Redesigning a minibinder for the BTB domain of mimivirus R830

The binder covers a largely hydrophobic patch of helices, edged by loops, on the BTB domain of putative BTB/POZ domain-containing protein R830 from Acanthamoeba polyphaga mimivirus.

Target: SDLELILVDKTNSLSINVHKVILYSAIPYFTTMFDNFKEKDCPSIKMEVIDVVVVSDIIKSFYGIETNNDP

Starting 94-residue binder: SSEAAQILELIFAFVYAAAKIQENLDSFSKEEQKELAEVILRIYENATKEVKKMRKNKEILEAFEDITEKELEDFISYIKKRAKKAKKLLKKLS

Structure prediction before any mutation:
Amino acid sequence: SDLELILVDKTNSLSINVHKVILYSAIPYFTTMFDNFKEKDCPSIKMEVIDVVVVSDIIKSFYGIETNNDP
Amino acid sequence: SSEAAQILELIFAFVYAAAKIQENLDSFSKEEQKELAEVILRIYENATKEVKKMRKNKEILEAFEDITEKELEDFISYIKKRAKKAKKLLKKLS
Repeated sequence: SDLELILVDKTNSLSINVHKVILYSAIPYFTTMFDNFKEKDCPSIKMEVIDVVVVSDIIKSFYGIETNNDP
Repeated sequence: SSEAAQILELIFAFVYAAAKIQENLDSFSKEEQKELAEVILRIYENATKEVKKMRKNKEILEAFEDITEKELEDFISYIKKRAKKAKKLLKKLS
């Protein structure tokens, strides 16, 4: 992984390490979750979500995440 | 509900991103190709699970005016076709 994705809801935040190429390819398909992506080479990206726990569980499953560094 | 809409948008975004990367996988190193193929397959598998949960929940389907049950079925079929190809690629990379 080479990018920190910071998930934020009204009360919580959580950070997930993700692959930059996958997340950047997905960004154009979001309409409401990403506020301002102006730079290609940001070390982290903030994503506003309704429920950090639900969204993080989904993204973690997509990623396998913490991936090659997991056992 | 607005939670369900956000989850579906997340699923669409990651599936389409995975498909785009899959089509351009040759542009990455062999080690990256294997790692990306594994992630792509996880995206496809888990997106399918989430879409199937939504398809089973008629209250959610009835709340969505933009998405029908058939459209979700077509999306699952699309994912399965992409996953089959990605599995072949991963096998060759192994």

All structures and binding outcomes here are computed, not measured. Each mutant alters the binder and is compared with the parent, the best design so far.

1. Problem: Binder Glu3 lies near the target's like-charged Asp51, and Val39 packs against Ile22 and Tyr63. Is predicted binding worse or better with E3R/V39F? Solution: Worse. No reliable pose emerges. Phenylalanine may crowd the valine's niche, though either mutation could be responsible.

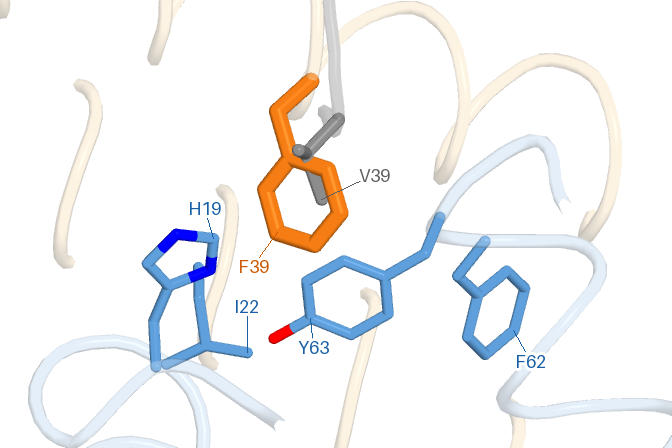
V39F near target His19, Ile22, Phe62 and Tyr63, with the old side chain gray, the new one orange and target residues blue. Only one of the repeated predictions is pictured each time, with dashes for its possible hydrogen bonds; the text counts only contacts that most of the models share.

2. Problem: Binder Val39 and Ile43 both touch target Ile22, and meet Tyr63 and Phe62 respectively. True or false: V39H/I43Y is predicted to bind less tightly than the parent. Solution: True, far less tightly. Its placement is uncertain; two rings may be too bulky for this spot.

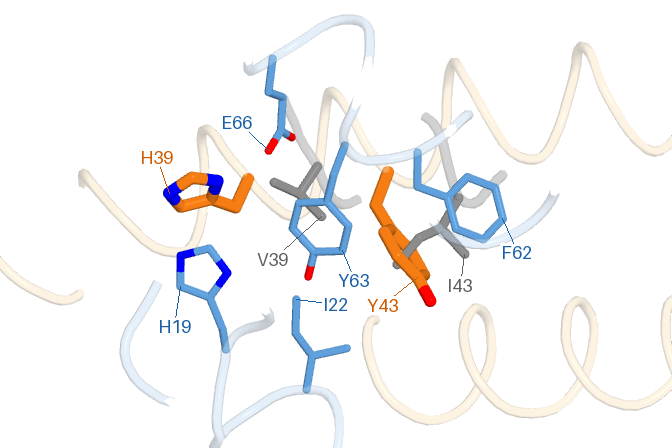
V39H/I43Y near target His19, Ile22, Phe62 and Tyr63.

3. Problem: Binder Phe14 and Ile43 share target Ile22 and Phe62, with Phe14 also reaching Phe30. Is F14Y/I43M bad news for predicted binding? Solution: Yes, it suffers greatly. The model finds no dependable pose, so contacts cannot say which mutation matters.

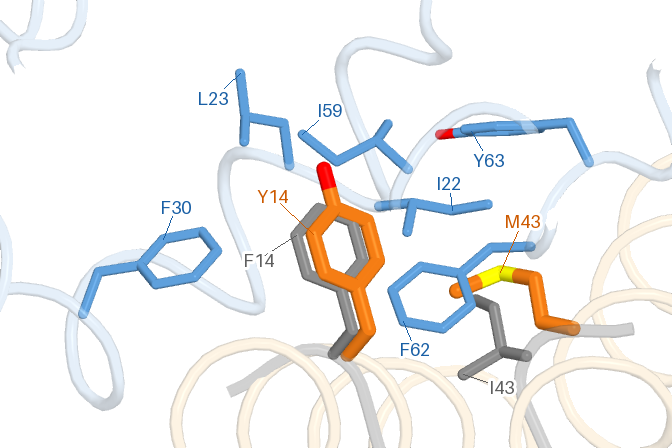
F14Y/I43M near target Ile22, Phe30 and Phe62.

4. Problem: Binder Val39 rests on target Ile22 and Tyr63, and Glu50 on Ile58. Would V39T/E50Y be worth keeping? Solution: Yes, predicted binding improves, and this becomes the parent. Thr39 keeps valine's shape and partners while adding target His19, which binder Leu36 now also touches. Tyr50 plausibly suits hydrophobic Ile58 better than a charged glutamate does.

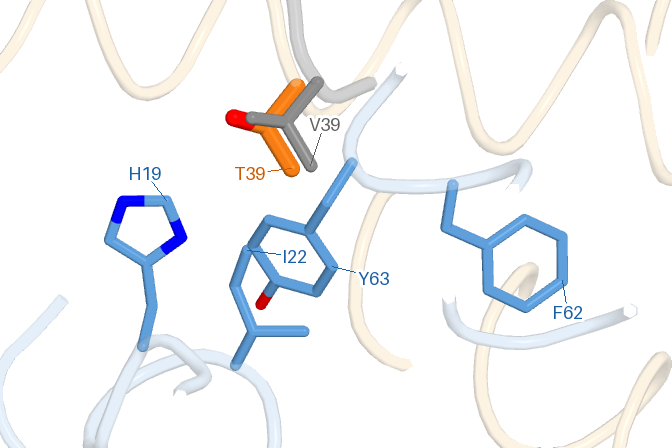
V39T near target His19, Ile22 and Tyr63.

5. Problem: Binder Leu10 contacts target Phe30, Ile58 and Ile59, while Ala13 meets Tyr29 and Phe30. True or false: L10V/A13G would cost predicted binding. Solution: False; it gains, and both mutations stay. Val10 retains only Ile59 and Gly13 merely grazes the target, but binder Phe14 gains Phe30 and Ile59, and Glu9 gains Thr32. Smaller side chains may let the first helix settle closer.

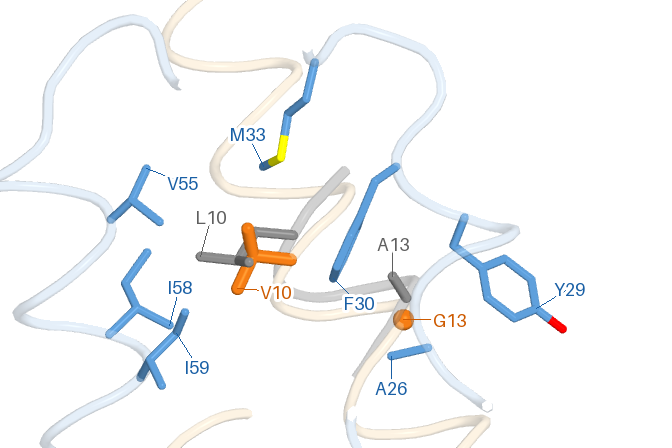
L10V/A13G near target Tyr29, Phe30, Ile58 and Ile59.

6. Problem: Binder Ala17 nestles against target Ile22, Ser25 and Ala26; Tyr50 touches Ile58 and Pro71. Is modelled binding worse or better with A17V/Y50F? Solution: Much worse. Val17 adds Tyr29 and Phe50 trades Pro71 for Ser61, while binder Glu9 loses its backbone hydrogen bond to Thr32. Valine may wedge the helix outward, though the missing hydroxyl could also matter.

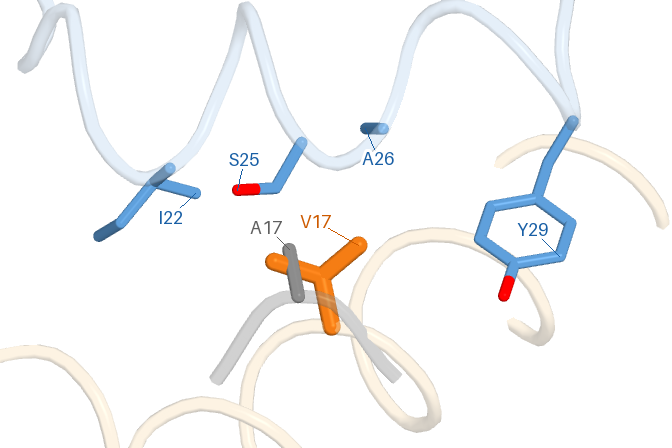
A17V near target Ile22, Ser25, Ala26 and Tyr29.

7. Problem: Binder Ile7 lies on target Val54 and Ile58, and Glu35 hydrogen-bonds to His19. True or false: I7A/E35D is expected to bind less tightly. Solution: False; it binds more tightly in the model and becomes the parent. Asp35 keeps the hydrogen bond. Ala7 only brushes the target, perhaps making room: binder Ile11 reaches Ile58, Phe14 reaches Ala26, and Tyr50 bonds to the Asp57 backbone.

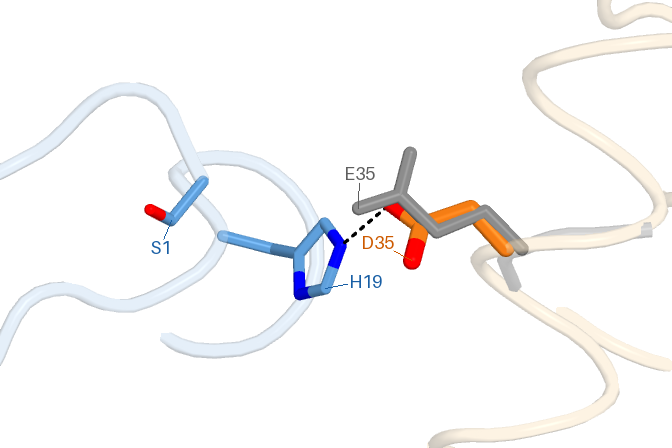
E35D near target Ser1 and His19.

8. Problem: Binder Glu9 hydrogen-bonds to target Thr31 and Thr32, and Ala17 faces Ile22, Ser25 and Ala26. Does E9L/A17H spell trouble for predicted binding? Solution: Yes, serious trouble, with no trustworthy pose. Leucine's side chain cannot make those bonds, and histidine probably overfills alanine's space.

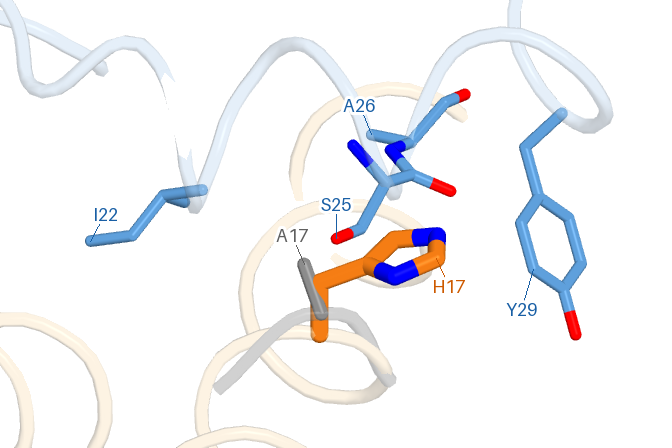
A17H near target Ile22, Ser25, Ala26 and Tyr29.

9. Problem: Binder Phe12 makes no consistent target contact, while Ile21 touches target Val21 and Ile22. Would F12T/I21V be worth adopting? Solution: Not especially; predicted binding barely changes, so the parent stays. Thr12 remains off the interface, and the new valine keeps only target Val21, suggesting some tolerance at this edge.

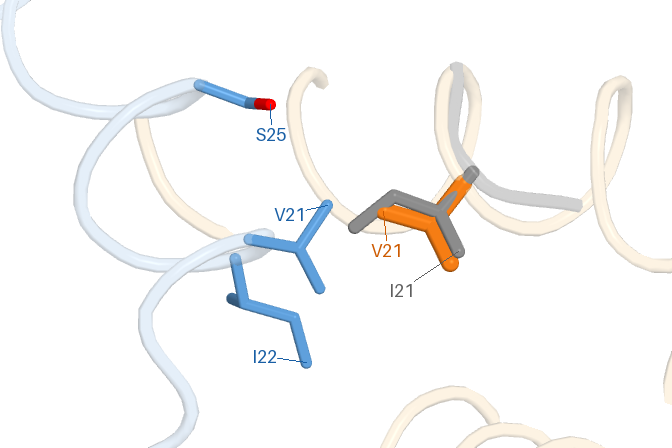
I21V near target Val21, Ile22 and Ser25.

10. Problem: Binder Gln6 hydrogen-bonds to target Thr32 and the Ile50 backbone; Arg42 lies along Phe62, Tyr63 and Gly64. True or false: Q6K/R42K would sacrifice predicted binding. Solution: True, much is lost. Lys6 keeps only the bond to Thr32's backbone, Lys42 keeps only Phe62, and binder Glu9 loses its bond to Thr31's backbone. Lysine probably cannot replace an amide that both donates and accepts hydrogen bonds.

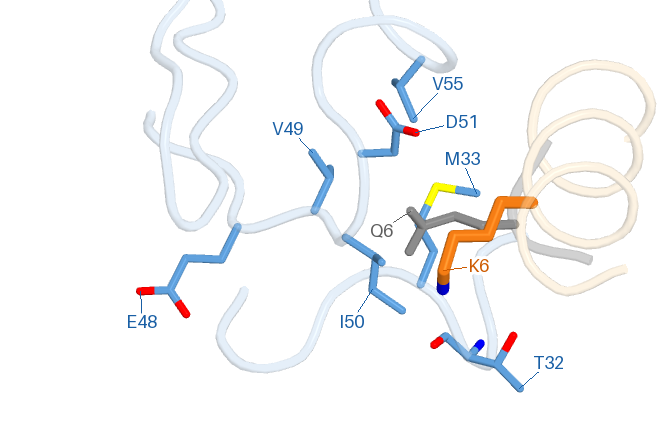
Q6K near target Thr32, Met33, Val49 and Ile50.

11. Problem: Binder Phe14 sits among target Ile22, Ala26, Phe30, Ile59 and Phe62; Tyr50 touches Ile58 and bonds to the Asp57 backbone. Is computed binding worse or better with F14Y/Y50W? Solution: Better, and both are carried forward. Tyr14 keeps the same neighbors. Trp50 spreads over Asp57, Ile58 and Pro71 and hydrogen-bonds to Ser61, so its broader ring may explain the gain. Since Tyr14 fits here, suspicion in mutant 3 shifts toward I43M.

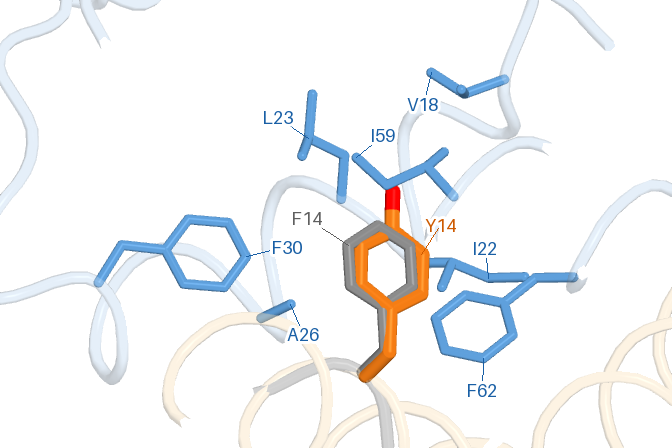
F14Y near target Ile22, Ala26, Phe30, Ile59 and Phe62.

12. Problem: Binder Tyr16 leans on target Tyr29, and Trp50 covers Asp57, Ile58 and Pro71. True or false: Y16K/W50E is predicted to bind less tightly. Solution: True, by a wide margin. Lys16 still meets Tyr29, but Glu50 just skims Asn69. Losing the ring and placing a negative charge near Asp57 likely both hurt.

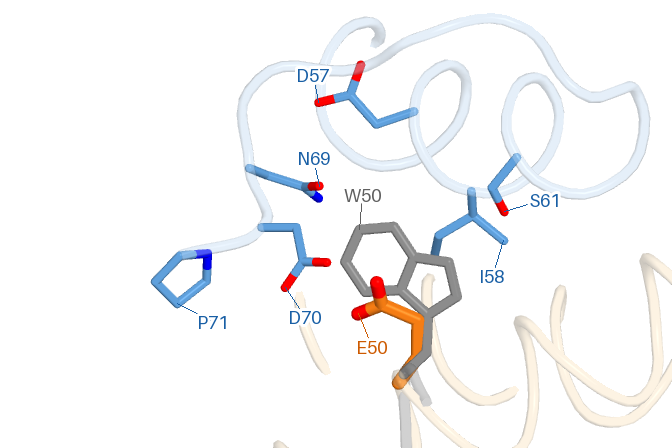
W50E near target Asp57, Ile58, Ser61, Asn69 and Pro71.

13. Problem: Binder Gln6 links target Thr32 and Ile50, while Val10 contacts Phe30, Val55 and Ile59. Is Q6W/V10Y bad news in the model? Solution: Yes, predicted binding suffers. Trp6 lies on Ile50, Asp51, Val54 and Val55 without glutamine's hydrogen bonds, and Tyr10 meets Ile27 and Val55. Binder Glu9 loses Thr31, suggesting that the rings displace this loop.

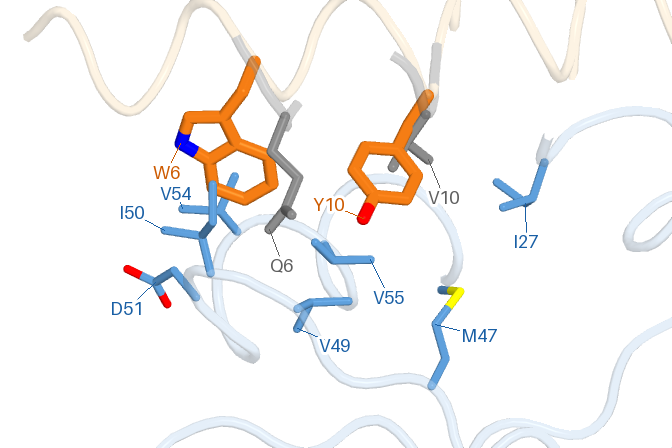
Q6W/V10Y near target Ile27, Ile50, Asp51, Val54 and Val55.

14. Problem: Binder Tyr16 touches target Tyr29, and Ile43 packs against Ile22 and Phe62. Would Y16I/I43N be worth keeping? Solution: No, predicted binding falls steeply and the pose becomes uncertain. Polar asparagine probably suits those hydrophobic partners poorly, though the lost ring may contribute.

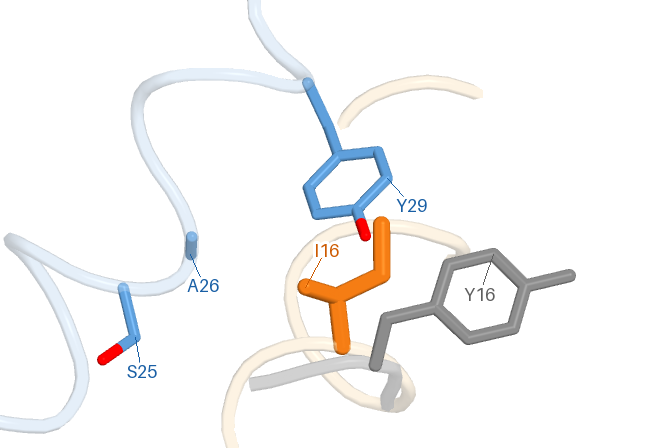
Y16I, laid onto the parent's pose, near target Ser25, Ala26 and Tyr29.

15. Problem: Binder Ala7 grazes target Val54 and Ile58; Ala17 contacts Ile22, Ser25 and Ala26. True or false: A7S/A17S would cost predicted binding. Solution: False; it is roughly retained, and the parent stays. Ser7 remains peripheral, while Ser17 hydrogen-bonds to the Ile22 backbone. Serine seems small enough for both sites.

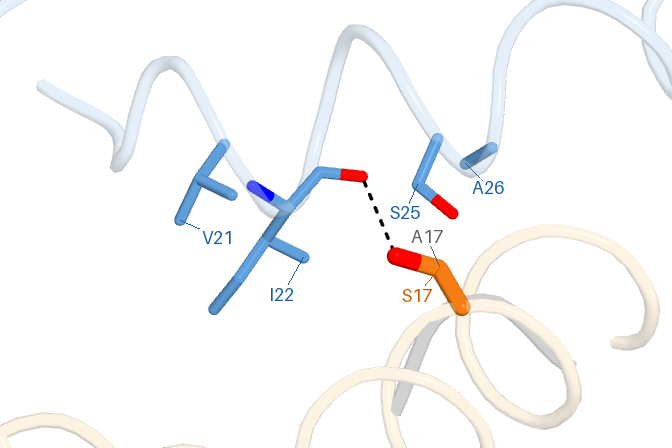
A17S near target Ile22, Ser25 and Ala26.

16. Problem: Binder Asn46 and Trp50 both hydrogen-bond to target Ser61, with Trp50 also covering Asp57, Ile58 and Pro71. Is expected binding worse or better with N46I/W50L? Solution: Worse. Ile46 packs on Ser61 and Phe62, and Leu50 on Ile58 alone. Neither side chain can hydrogen-bond, which, with the reduced coverage, likely explains the decline.

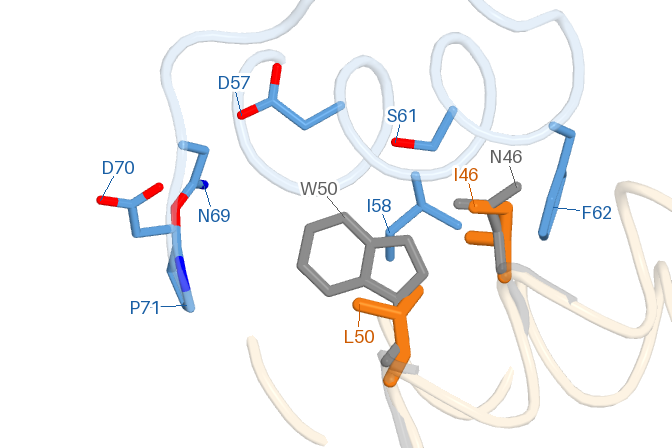
N46I/W50L near target Asp57, Ile58, Ser61, Phe62 and Pro71.

17. Problem: Binder Gln6 bonds to target Thr32 and Ile50, and Ala7 lightly touches Val54 and Ile58. True or false: Q6G/A7W is modelled as the weaker binder. Solution: True, far weaker. Gly6 makes no lasting contact. Trp7 packs against Val54 and Ile58 but apparently cannot replace the glutamine's grip.

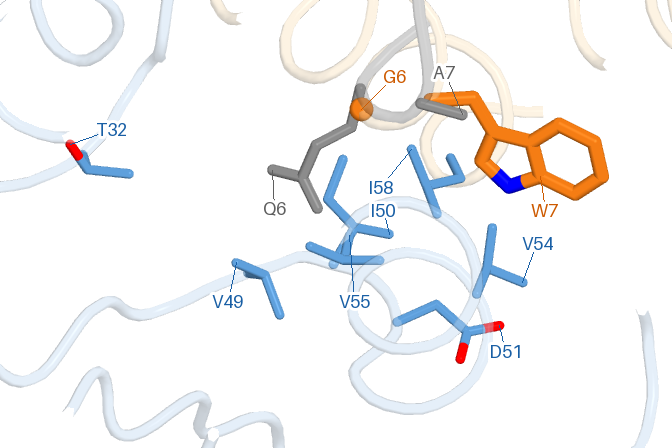
Q6G/A7W near target Thr32, Ile50, Val54 and Ile58.

18. Problem: Binder Glu3 touches target Asp51, and Lys53 skims Asn69, Asp70 and Pro71. Is E3L/K53R bad news for predicted binding? Solution: No, it is about neutral, so the parent remains. Leu3 adds Ile50 and Val54, and Arg53 bonds to Asn69 and the Asp70 backbone. Binder Gln6 and Val10 lose Val55, possibly offsetting these gains.

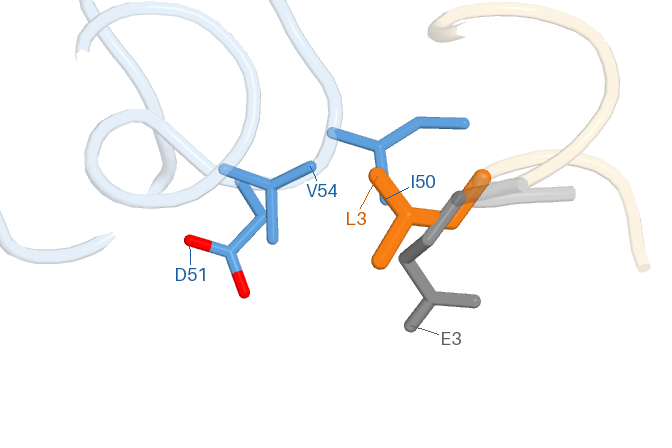
E3L near target Ile50, Asp51 and Val54.

19. Problem: Binder Glu3 lies against target Asp51, while Gln6 bonds to the backbones of Thr32 and Ile50. Would E3Q/Q6H be worth adopting? Solution: No, predicted binding declines. Gln3 gains a hydrogen bond to Asp51, but His6 bonds only to Thr32's side chain, probably because its stiff ring cannot bridge the backbones.

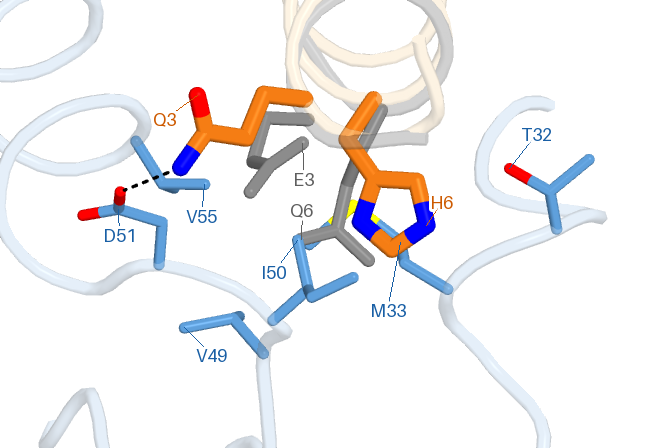
E3Q/Q6H near target Thr32, Ile50 and Asp51.

The best design is mutant 11, which carries I7A/L10V/A13G/F14Y/E35D/V39T/E50W and is predicted to bind far better than the start, with a confidently modelled interface.

Final binder: SSEAAQALEVIFGYVYAAAKIQENLDSFSKEEQKDLAETILRIYENATKWVKKMRKNKEILEAFEDITEKELEDFISYIKKRAKKAKKLLKKLS

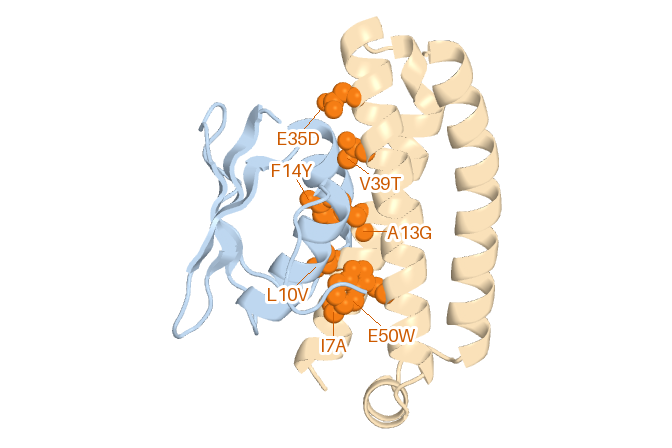
The final complex, with the target pale blue, the binder pale orange and side chains that differ from the start as orange spheres.

Because mutations came in pairs, preferences at single positions are inferences. The predictions favor a hydrophobic center, with an aromatic binder residue at 14 and Ile43 against target Ile22 and Phe62. Around it they favor hydrogen bonds: binder Gln6 to target Thr32 and Ile50, Glu9 to Thr31 and Thr32, Asp35 to His19, and Asn46 to Ser61. Binder Trp50 suits the surface around target Ile58 and Pro71, and Tyr16 suits Tyr29. Small side chains are favored at binder positions 7, 10, 13, 17 and 39. Avoid bulk there, a short or acidic residue at 50, and replacing Gln6 or Ile43, since every mutant that does so is predicted to bind less well.